Designing an antibody against a DUF503 domain-containing protein

A phenylalanine sits on a loop between a helix and a strand of the target, a DUF503 domain-containing protein from Bacillota. Its ring, flanked in sequence by an aspartate and an arginine, is the landmark of the site approached by an antibody Fv. Every structure and binding verdict here is computed, and none has been measured.

The target sequence is: MYVGIMKVQVKLDEAFTLKDKRQIIKSVFERVKQKHNFSTGEVRDLDLINLSNWGFACVSNSYSHTEERLNKLEEFLQMDFRFEIIEVRREIINDID

The starting design is: VH: QVQLQQSGAEVKKPGESLKISCEASGYTFTDYAIGWVRQMPGKGLEWMGIILPGFSYKRYSPPFQGQVTITADRSITTAYLEWSSLKASDTAMYYCARALSGASPLGFDPWGQGTLVTVSS VL: DIQMTQSPDSLAVSLGERATINCESSQTLQRVGFPKNFLAWYQQKPGQPPKLLISWASTRASGVPDRFSGSGSGTSFTLTISSLQAEDVAVYYCQQGLRVPYTFGQGTRLEIK

Computed backbone of the complex, before any changes:
Amino acid sequence: MYVGIMKVQVKLDEAFTLKDKRQIIKSVFERVKQKHNFSTGEVRDLDLINLSNWGFACVSNSYSHTEERLNKLEEFLQMDFRFEIIEVRREIINDID
Amino acid sequence: QVQLQQSGAEVKKPGESLKISCEASGYTFTDYAIGWVRQMPGKGLEWMGIILPGFSYKRYSPPFQGQVTITADRSITTAYLEWSSLKASDTAMYYCARALSGASPLGFDPWGQGTLVTVSS
Amino acid sequence: DIQMTQSPDSLAVSLGERATINCESSQTLQRVGFPKNFLAWYQQKPGQPPKLLISWASTRASGVPDRFSGSGSGTSFTLTISSLQAEDVAVYYCQQGLRVPYTFGQGTRLEIK
């Protein structure tokens, strides 16, 4: 069993409110869940307006398949004008049977 | 088929208001961003701004921030570009264009046919 | 703002010959750890709206002939037309999609020699 993990740090426009940030996050996470079938969550900086940290996780049966899913997710996230990705970290874990 | 149909040419005087339209068809309007581009006579392309319909979020190029308003109406699948007070320097061709994929800032296809706006006294 | 500079401003190329248009950005159009570059190429024929040719620096848009290709990375990009056709007379624009404002190059006018 392989678990794919991705952490993404994003920057948002300084003119936004926390309400604007939450609307963007909700929209992105719904699209990711519907189209890519990842677990999603905001993991840090919840009270900051112009910075956000997002966590994503998926389960797969092979390393190469997990890597492909992470690649597609990253490409999808890079294709959004509402935020700028400033850091991406990823890891694939296979320690569970 | 995906189409963007823009409103017709406008002849206006300085100080008048104007709202031009970009009617979308052939796709789910709220799934794709709409961008606006200006082309002054004999000049190149200038990116003006972008909106994701159904979501109030939009971005403007700095020269256009506060100078125009980009809006969208989901009920008639139409995006708008609006001036509260036109200047002679607003004389140009204005294009709307759809993002190739979702909210992507890279790659716009298709484009509307353009709306010529002429502002003169 | 990211400045986009095209060269040359205009060129004339004989039918069937290769045309090369360059685009240079003031900042890299590639994010650290992401292999794709945020650059697009457009063609605008006289009296028509622009048409997308290339996205991601090298990916041809649907319906674009194989004679059009994009290459380059970082700050330097090239649009190549391998065998010029009469219908390729147009102005060509590059655009960066990395950071607002999503600026265009000034354009390169291509003519038949």

Numbering runs sequentially along each chain. H: and L: mark the antibody's heavy and light chains, and residues without a prefix belong to the target.

At the start, that phenylalanine, Phe81, is surrounded by H:Ala33, H:Ile50, H:Leu52, H:Tyr57, H:Arg59 and H:Ala103. CDR-H2 also reaches Gln23, Ile24 and Arg82, while the light chain lies against the helix bearing Glu74, Glu75, Gln78 and Met79. Each candidate is made from the best design so far and compared with it.

What happens with H:S104N + L:K36Y? The candidate is a poorer predicted binder. H:Ser104 in CDR-H3 rested against Met79, backbone hydrogen-bonded to backbone, and L:Lys36 in CDR-L1 formed a salt bridge with Glu75. The new pose is too uncertain to read. Tyrosine cannot supply lysine's charge, a plausible cost, but the edits cannot be judged separately.

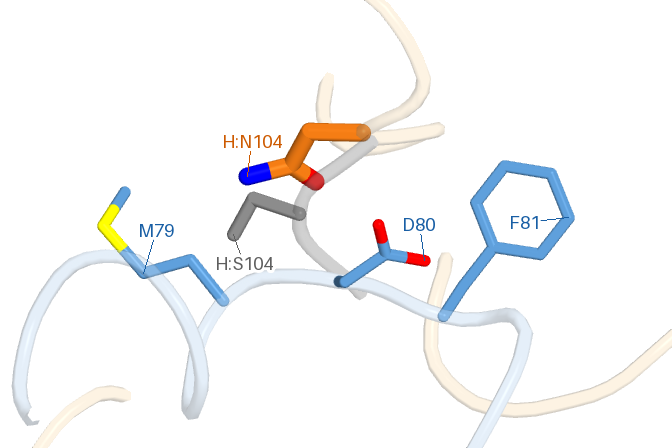
H:S104N near Met79, Asp80 and Phe81, with the old side chain gray, the new one orange and target residues blue. In every panel, a dashed line is a polar contact in that particular model; the description keeps to bonds found in a majority of the models.

How does L:F34I + L:Y102F fare? The modelled interface deteriorates. L:Phe34 in CDR-L1 lay across Glu74, Glu75 and Gln78, and L:Tyr102 in CDR-L3 only grazed Phe81. No reliable pose emerges. Isoleucine may cover the helix less well than a flat ring, though the lost tyrosine hydroxyl could also matter.

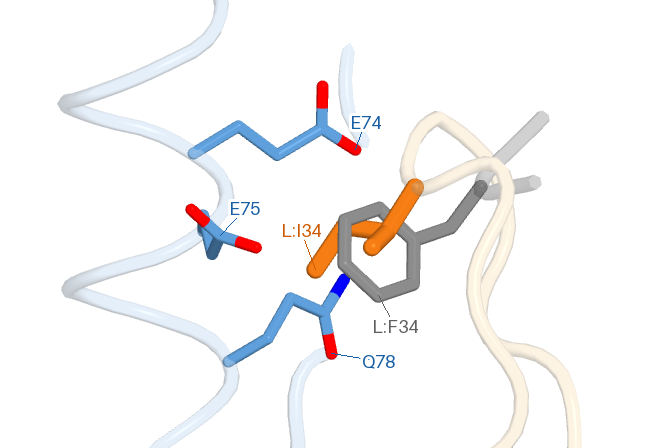
L:F34I, laid onto the earlier design's pose, beside Glu74, Glu75 and Gln78.

What does H:A103Q do by itself? It makes a poorer predicted binder. This CDR-H3 alanine sat against Asp80 and Phe81, sharing a backbone hydrogen bond with the latter. With glutamine the model cannot settle on a placement, so the contacts leave the result unexplained.

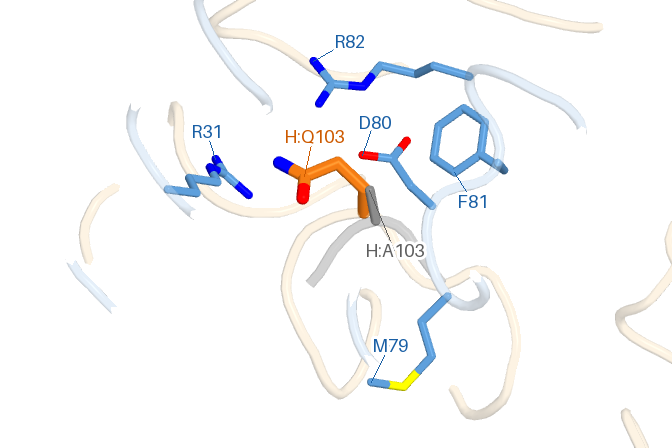
H:A103Q among Arg31, Met79, Asp80, Phe81 and Arg82.

Where does H:F55W + L:F34Q + L:K36E + L:R99K lead? The interface deteriorates in the model, and its geometry becomes uncertain. H:Phe55 in CDR-H2 had touched Gln23, Ile24 and Arg82, whereas L:Arg99 in CDR-L3 had no stable partner. The light chain gives up its ring on the helix and puts a negative charge where lysine paired with Glu75. Repulsion is a reasonable suspect, among several.

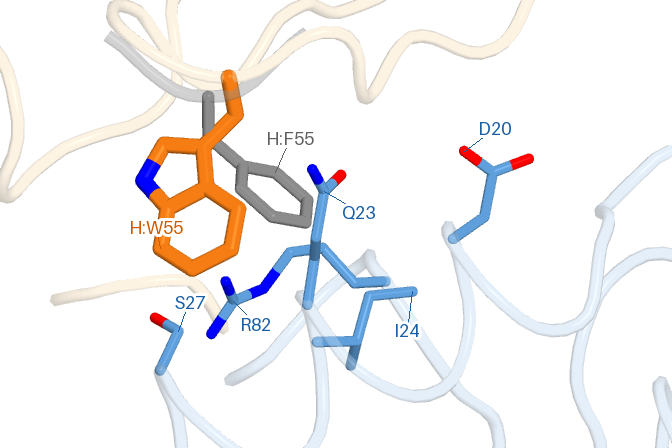
H:F55W, laid onto the earlier design's pose, near Gln23, Ile24, Ser27 and Arg82.

What comes of H:F55D + H:A103T + L:R31Y + L:R99Q? This is a poorer predicted binder, with no dependable pose. The edits replace the ring against Ile24 and Arg82, put a branched residue beside Phe81, and remove the CDR-L1 arginine that hydrogen-bonded to Gln78. L:Arg99 had no regular contact to lose. The outcome says little about any one edit.

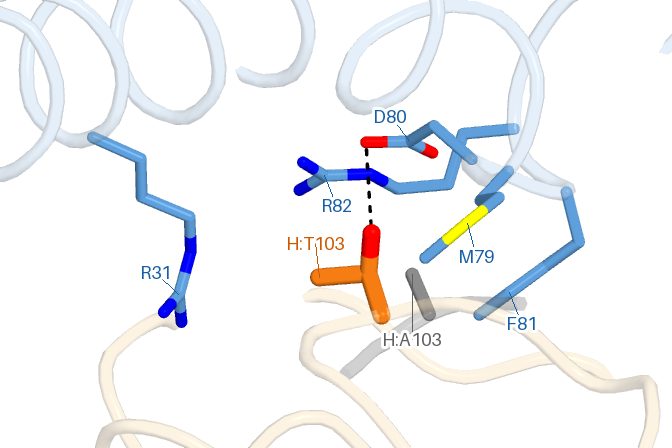
H:A103T beside Met79, Asp80, Phe81 and Arg82.

What is the effect of H:Y57H? The modelled interface improves greatly, and this becomes the best design so far. The CDR-H2 tyrosine lay against Phe16, Phe81 and Arg82. Histidine instead contacts Ile24 and Arg82, and hydrogen-bonds to the arginine. Its neighbours change partners too: H:Phe55 leaves Gln23, Ile24 and Arg82 for Ser27, and H:Arg59 gains a salt bridge with Glu14. The smaller ring, whose unprotonated nitrogen can accept a hydrogen bond, probably lets the whole loop seat better.

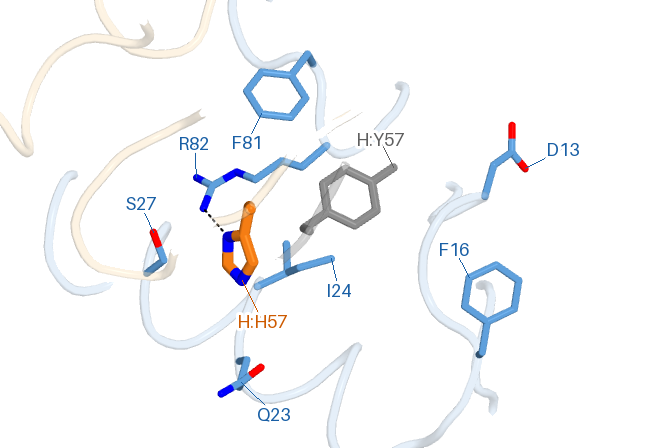
H:Y57H with Phe16, Ile24, Phe81 and Arg82.

With histidine in place, how does H:I50Y + H:F55I perform? It is a far poorer predicted binder. In CDR-H2, H:Ile50 had met Phe81 and H:Phe55 had met Ser27, and the candidate cannot be positioned with confidence. Tyrosine might crowd Phe81, or isoleucine might suit the polar serine badly.

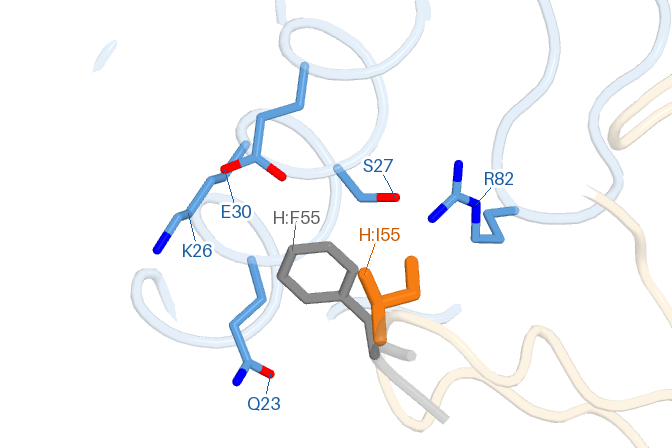
H:F55I, laid onto the earlier design's pose, near Gln23, Ser27 and Arg82.

What about H:T30I, in CDR-H1? Predicted binding is essentially unchanged, and the threonine stays. It had no lasting target contact, and isoleucine merely brushes Arg31. A hydrophobic group at the rim presumably buries too little surface to count.

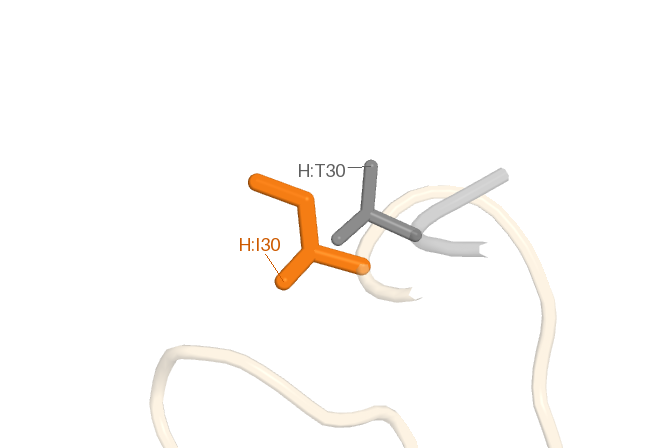
H:T30I, with no target residue close enough to be drawn.

How does the complex respond to H:F55L + H:R59D + L:R31N + L:Y102W? The modelled interface deteriorates. H:Asp59 keeps the arginine's contact with Phe81 but loses Glu14, salt bridge included. H:Leu55 only skims Gln23, Ser27 and Arg82, and the backbone of H:Asp31 loses a hydrogen bond to Arg31. L:Asn31 retains the bond to Gln78 and adds one to the Ile85 backbone, while L:Trp102 meets Phe81 as tyrosine did. Charge reversal near Glu14 is a likely liability, though it is not isolated.

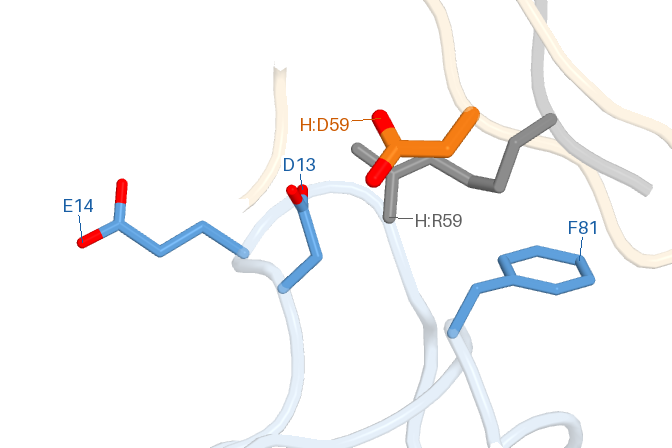
H:R59D near Asp13, Glu14 and Phe81.

What does H:A103F bring? The modelled interface holds about level, so the edit is not kept. The ring preserves the backbone bond to Phe81 and the contact with Asp80, and trades packing on Phe81 for Arg31 and Arg82. H:Pro105 gains contact with Phe81 while L:Tyr102 loses it, and the H:Asp31 backbone bond to Arg31 disappears. Gains and losses seem to cancel, and bulk alone is evidently tolerated here.

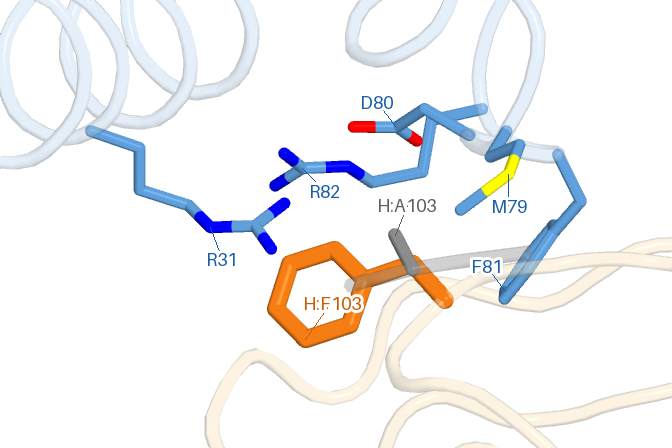
H:A103F among Arg31, Asp80, Phe81 and Arg82.

And H:A103S? It is neither a better nor a poorer predicted binder, and alanine remains. Serine still touches Asp80 but gives up both the packing and the backbone bond with Phe81. This suggests that those contacts contribute little in the present design.

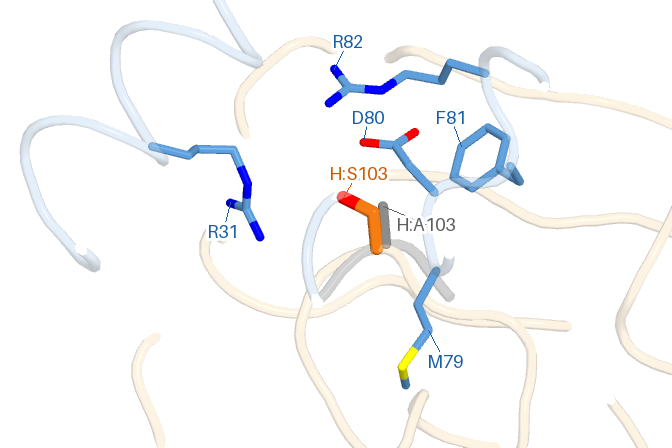
H:A103S beside Met79, Asp80, Phe81 and Arg82.

What follows from H:I50W? Here the modelled interface deteriorates. Tryptophan contacts Phe81 just as isoleucine did, but H:Leu52 no longer does. The large ring may keep Phe81 from nestling among its other partners, a reading that also fits the earlier candidate with tyrosine here.

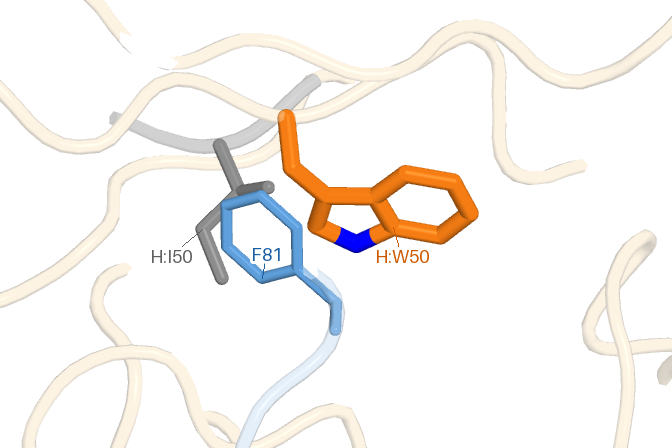
H:I50W against Phe81.

How does H:S101R, in CDR-H3, compare? The prediction stays about the same, and the edit is set aside. Serine scarcely reached Met79, whereas arginine lies against it. The added contact may be offset by the cost of holding a flexible, charged chain beside a nonpolar one.

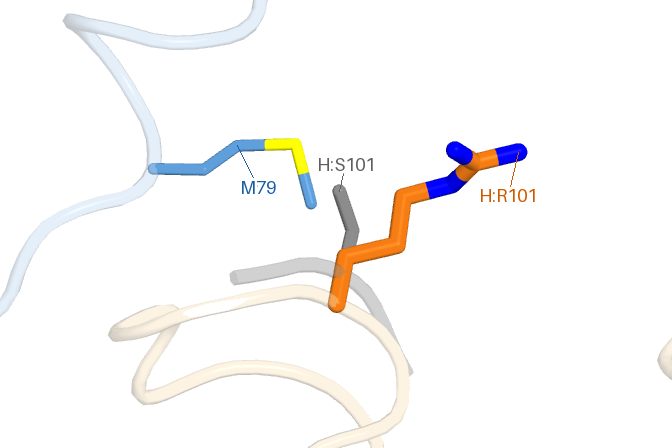
H:S101R beside Met79.

What results from H:G102L + H:S104R + L:R31Q + L:F38L? The candidate is a far poorer predicted binder, without a trustworthy pose. In CDR-H3, H:Gly102 was at the fringe of Arg31 and H:Ser104 lay close against Met79. In CDR-L1, L:Arg31 hydrogen-bonded to Gln78 and L:Phe38 rested on it. Larger residues could distort CDR-H3 just as both partners of Gln78 are altered, but the blame cannot be apportioned.

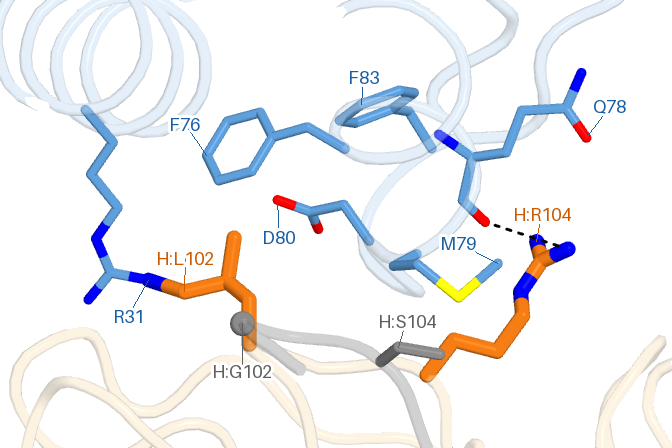
H:S104R + H:G102L near Arg31, Gln78, Met79 and Asp80.

What does H:F55D + H:A99Y do? The modelled interface improves, and both edits join the best design so far. Where phenylalanine simply leaned on Ser27, H:Asp55 hydrogen-bonds to it and forms a salt bridge with Arg82. In CDR-H3, H:Ala99 had no consistent contact, but tyrosine packs against Met79 and hydrogen-bonds to its backbone. H:Leu52 gains Arg31 and L:Arg31 bonds to the Ile85 backbone, while H:Ala103 lets go of Asp80 and Phe81.

Both new side chains appear well matched to their partners, so neither can claim sole credit. H:F55D also appeared in a poorer candidate, with different companions and before H:Y57H, so its value may depend on its surroundings.

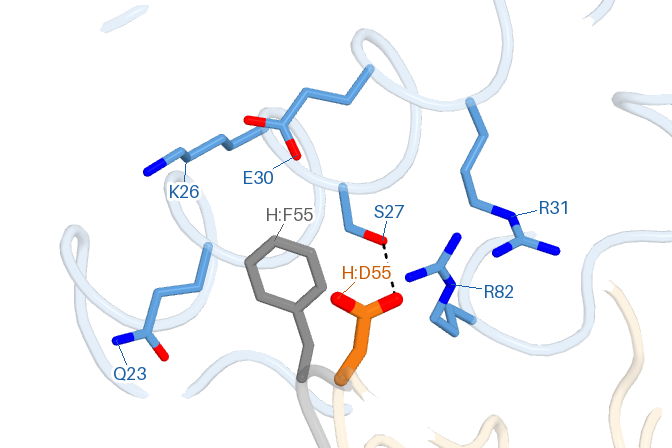
H:F55D with Ser27, Arg31 and Arg82.

How does H:A33P + H:A103D + L:Q30L + L:R31S turn out? It is a better predicted binder, and all its edits are carried forward. H:Pro33 in CDR-H1 meets Phe81 as alanine did. Neither H:103 nor L:30 holds a steady contact before or after. L:Ser31 keeps the hydrogen bond to Gln78 but drops the one to Ile85. Elsewhere, L:Val32 gains Ile86, L:Trp56 gains Glu75, and H:Ser101 loses Met79. Proline may stiffen its loop, or the shorter serine may let CDR-L1 settle closer, but the contacts do not single out a cause.

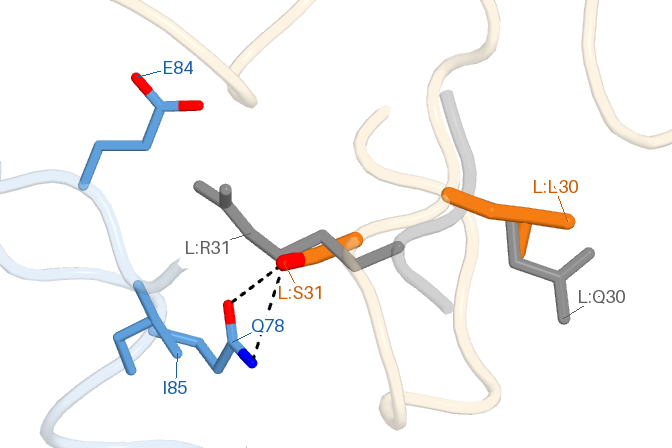
L:R31S + L:Q30L near Gln78, Glu84 and Ile85.

What happens with H:L52F? The result is a poorer predicted binder. Phenylalanine touches Arg31, Phe81 and Arg82, as the CDR-H2 leucine did, and H:His57 gains contact with Phe81. However, hydrogen bonds vanish between H:Asp55 and Ser27, H:His57 and Arg82, and the H:Thr30 backbone and Arg31. The bigger ring probably nudges these polar pairs out of alignment.

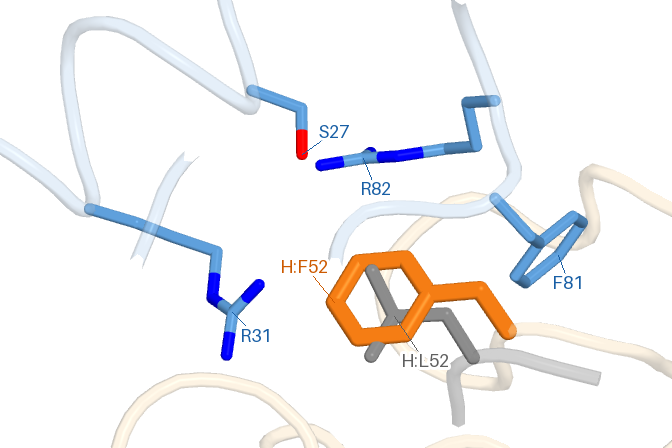
H:L52F among Ser27, Arg31, Phe81 and Arg82.

The best design overall carries H:A33P + H:F55D + H:Y57H + H:A99Y + H:A103D + L:Q30L + L:R31S. It is a far better predicted binder than the start, with a moderately confident modelled interface.

Its sequence is: VH: QVQLQQSGAEVKKPGESLKISCEASGYTFTDYPIGWVRQMPGKGLEWMGIILPGDSHKRYSPPFQGQVTITADRSITTAYLEWSSLKASDTAMYYCARYLSGDSPLGFDPWGQGTLVTVSS VL: DIQMTQSPDSLAVSLGERATINCESSQTLLSVGFPKNFLAWYQQKPGQPPKLLISWASTRASGVPDRFSGSGSGTSFTLTISSLQAEDVAVYYCQQGLRVPYTFGQGTRLEIK

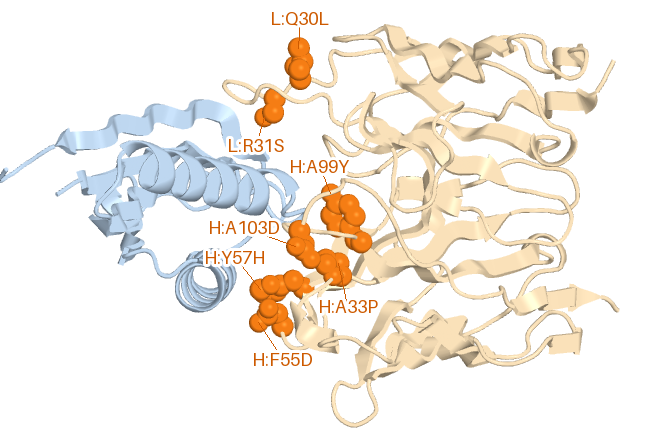
The whole final complex, with the target pale blue, the binder pale orange and side chains that differ from the start as orange spheres.

So what does this target want? Around Phe81, the predictions favor a nonpolar cradle of moderate size: H:Pro33, H:Ile50 and H:Leu52, joined by L:Val100 and L:Tyr102. Beside it they favor polar partners. Histidine at H:57, bonded to Arg82, has the clearest support from a single edit. Aspartate at H:55 pairs with Ser27 and Arg82, arginine at H:59 with Glu14, and H:Asp31 with Lys35.

Along the helix ending at Met79, the favored design places aromatic rings at H:99, L:34, L:38 and L:56, a hydrogen-bonding side chain at L:31 for Gln78, and lysine at L:36 for Glu75. On the adjoining strand, L:Val32 covers Ile85 and Ile86, and L:Arg99 pairs with Glu84. These assignments rest on the modelled pose and on grouped edits, so they are less certain.

The predictions argue against large rings at H:50 and H:52 and, more tentatively, against losing the positive charges at H:59 and L:36 or enlarging H:102 and H:104. Added bulk at H:30, H:101 or H:103 brings no predicted gain by itself.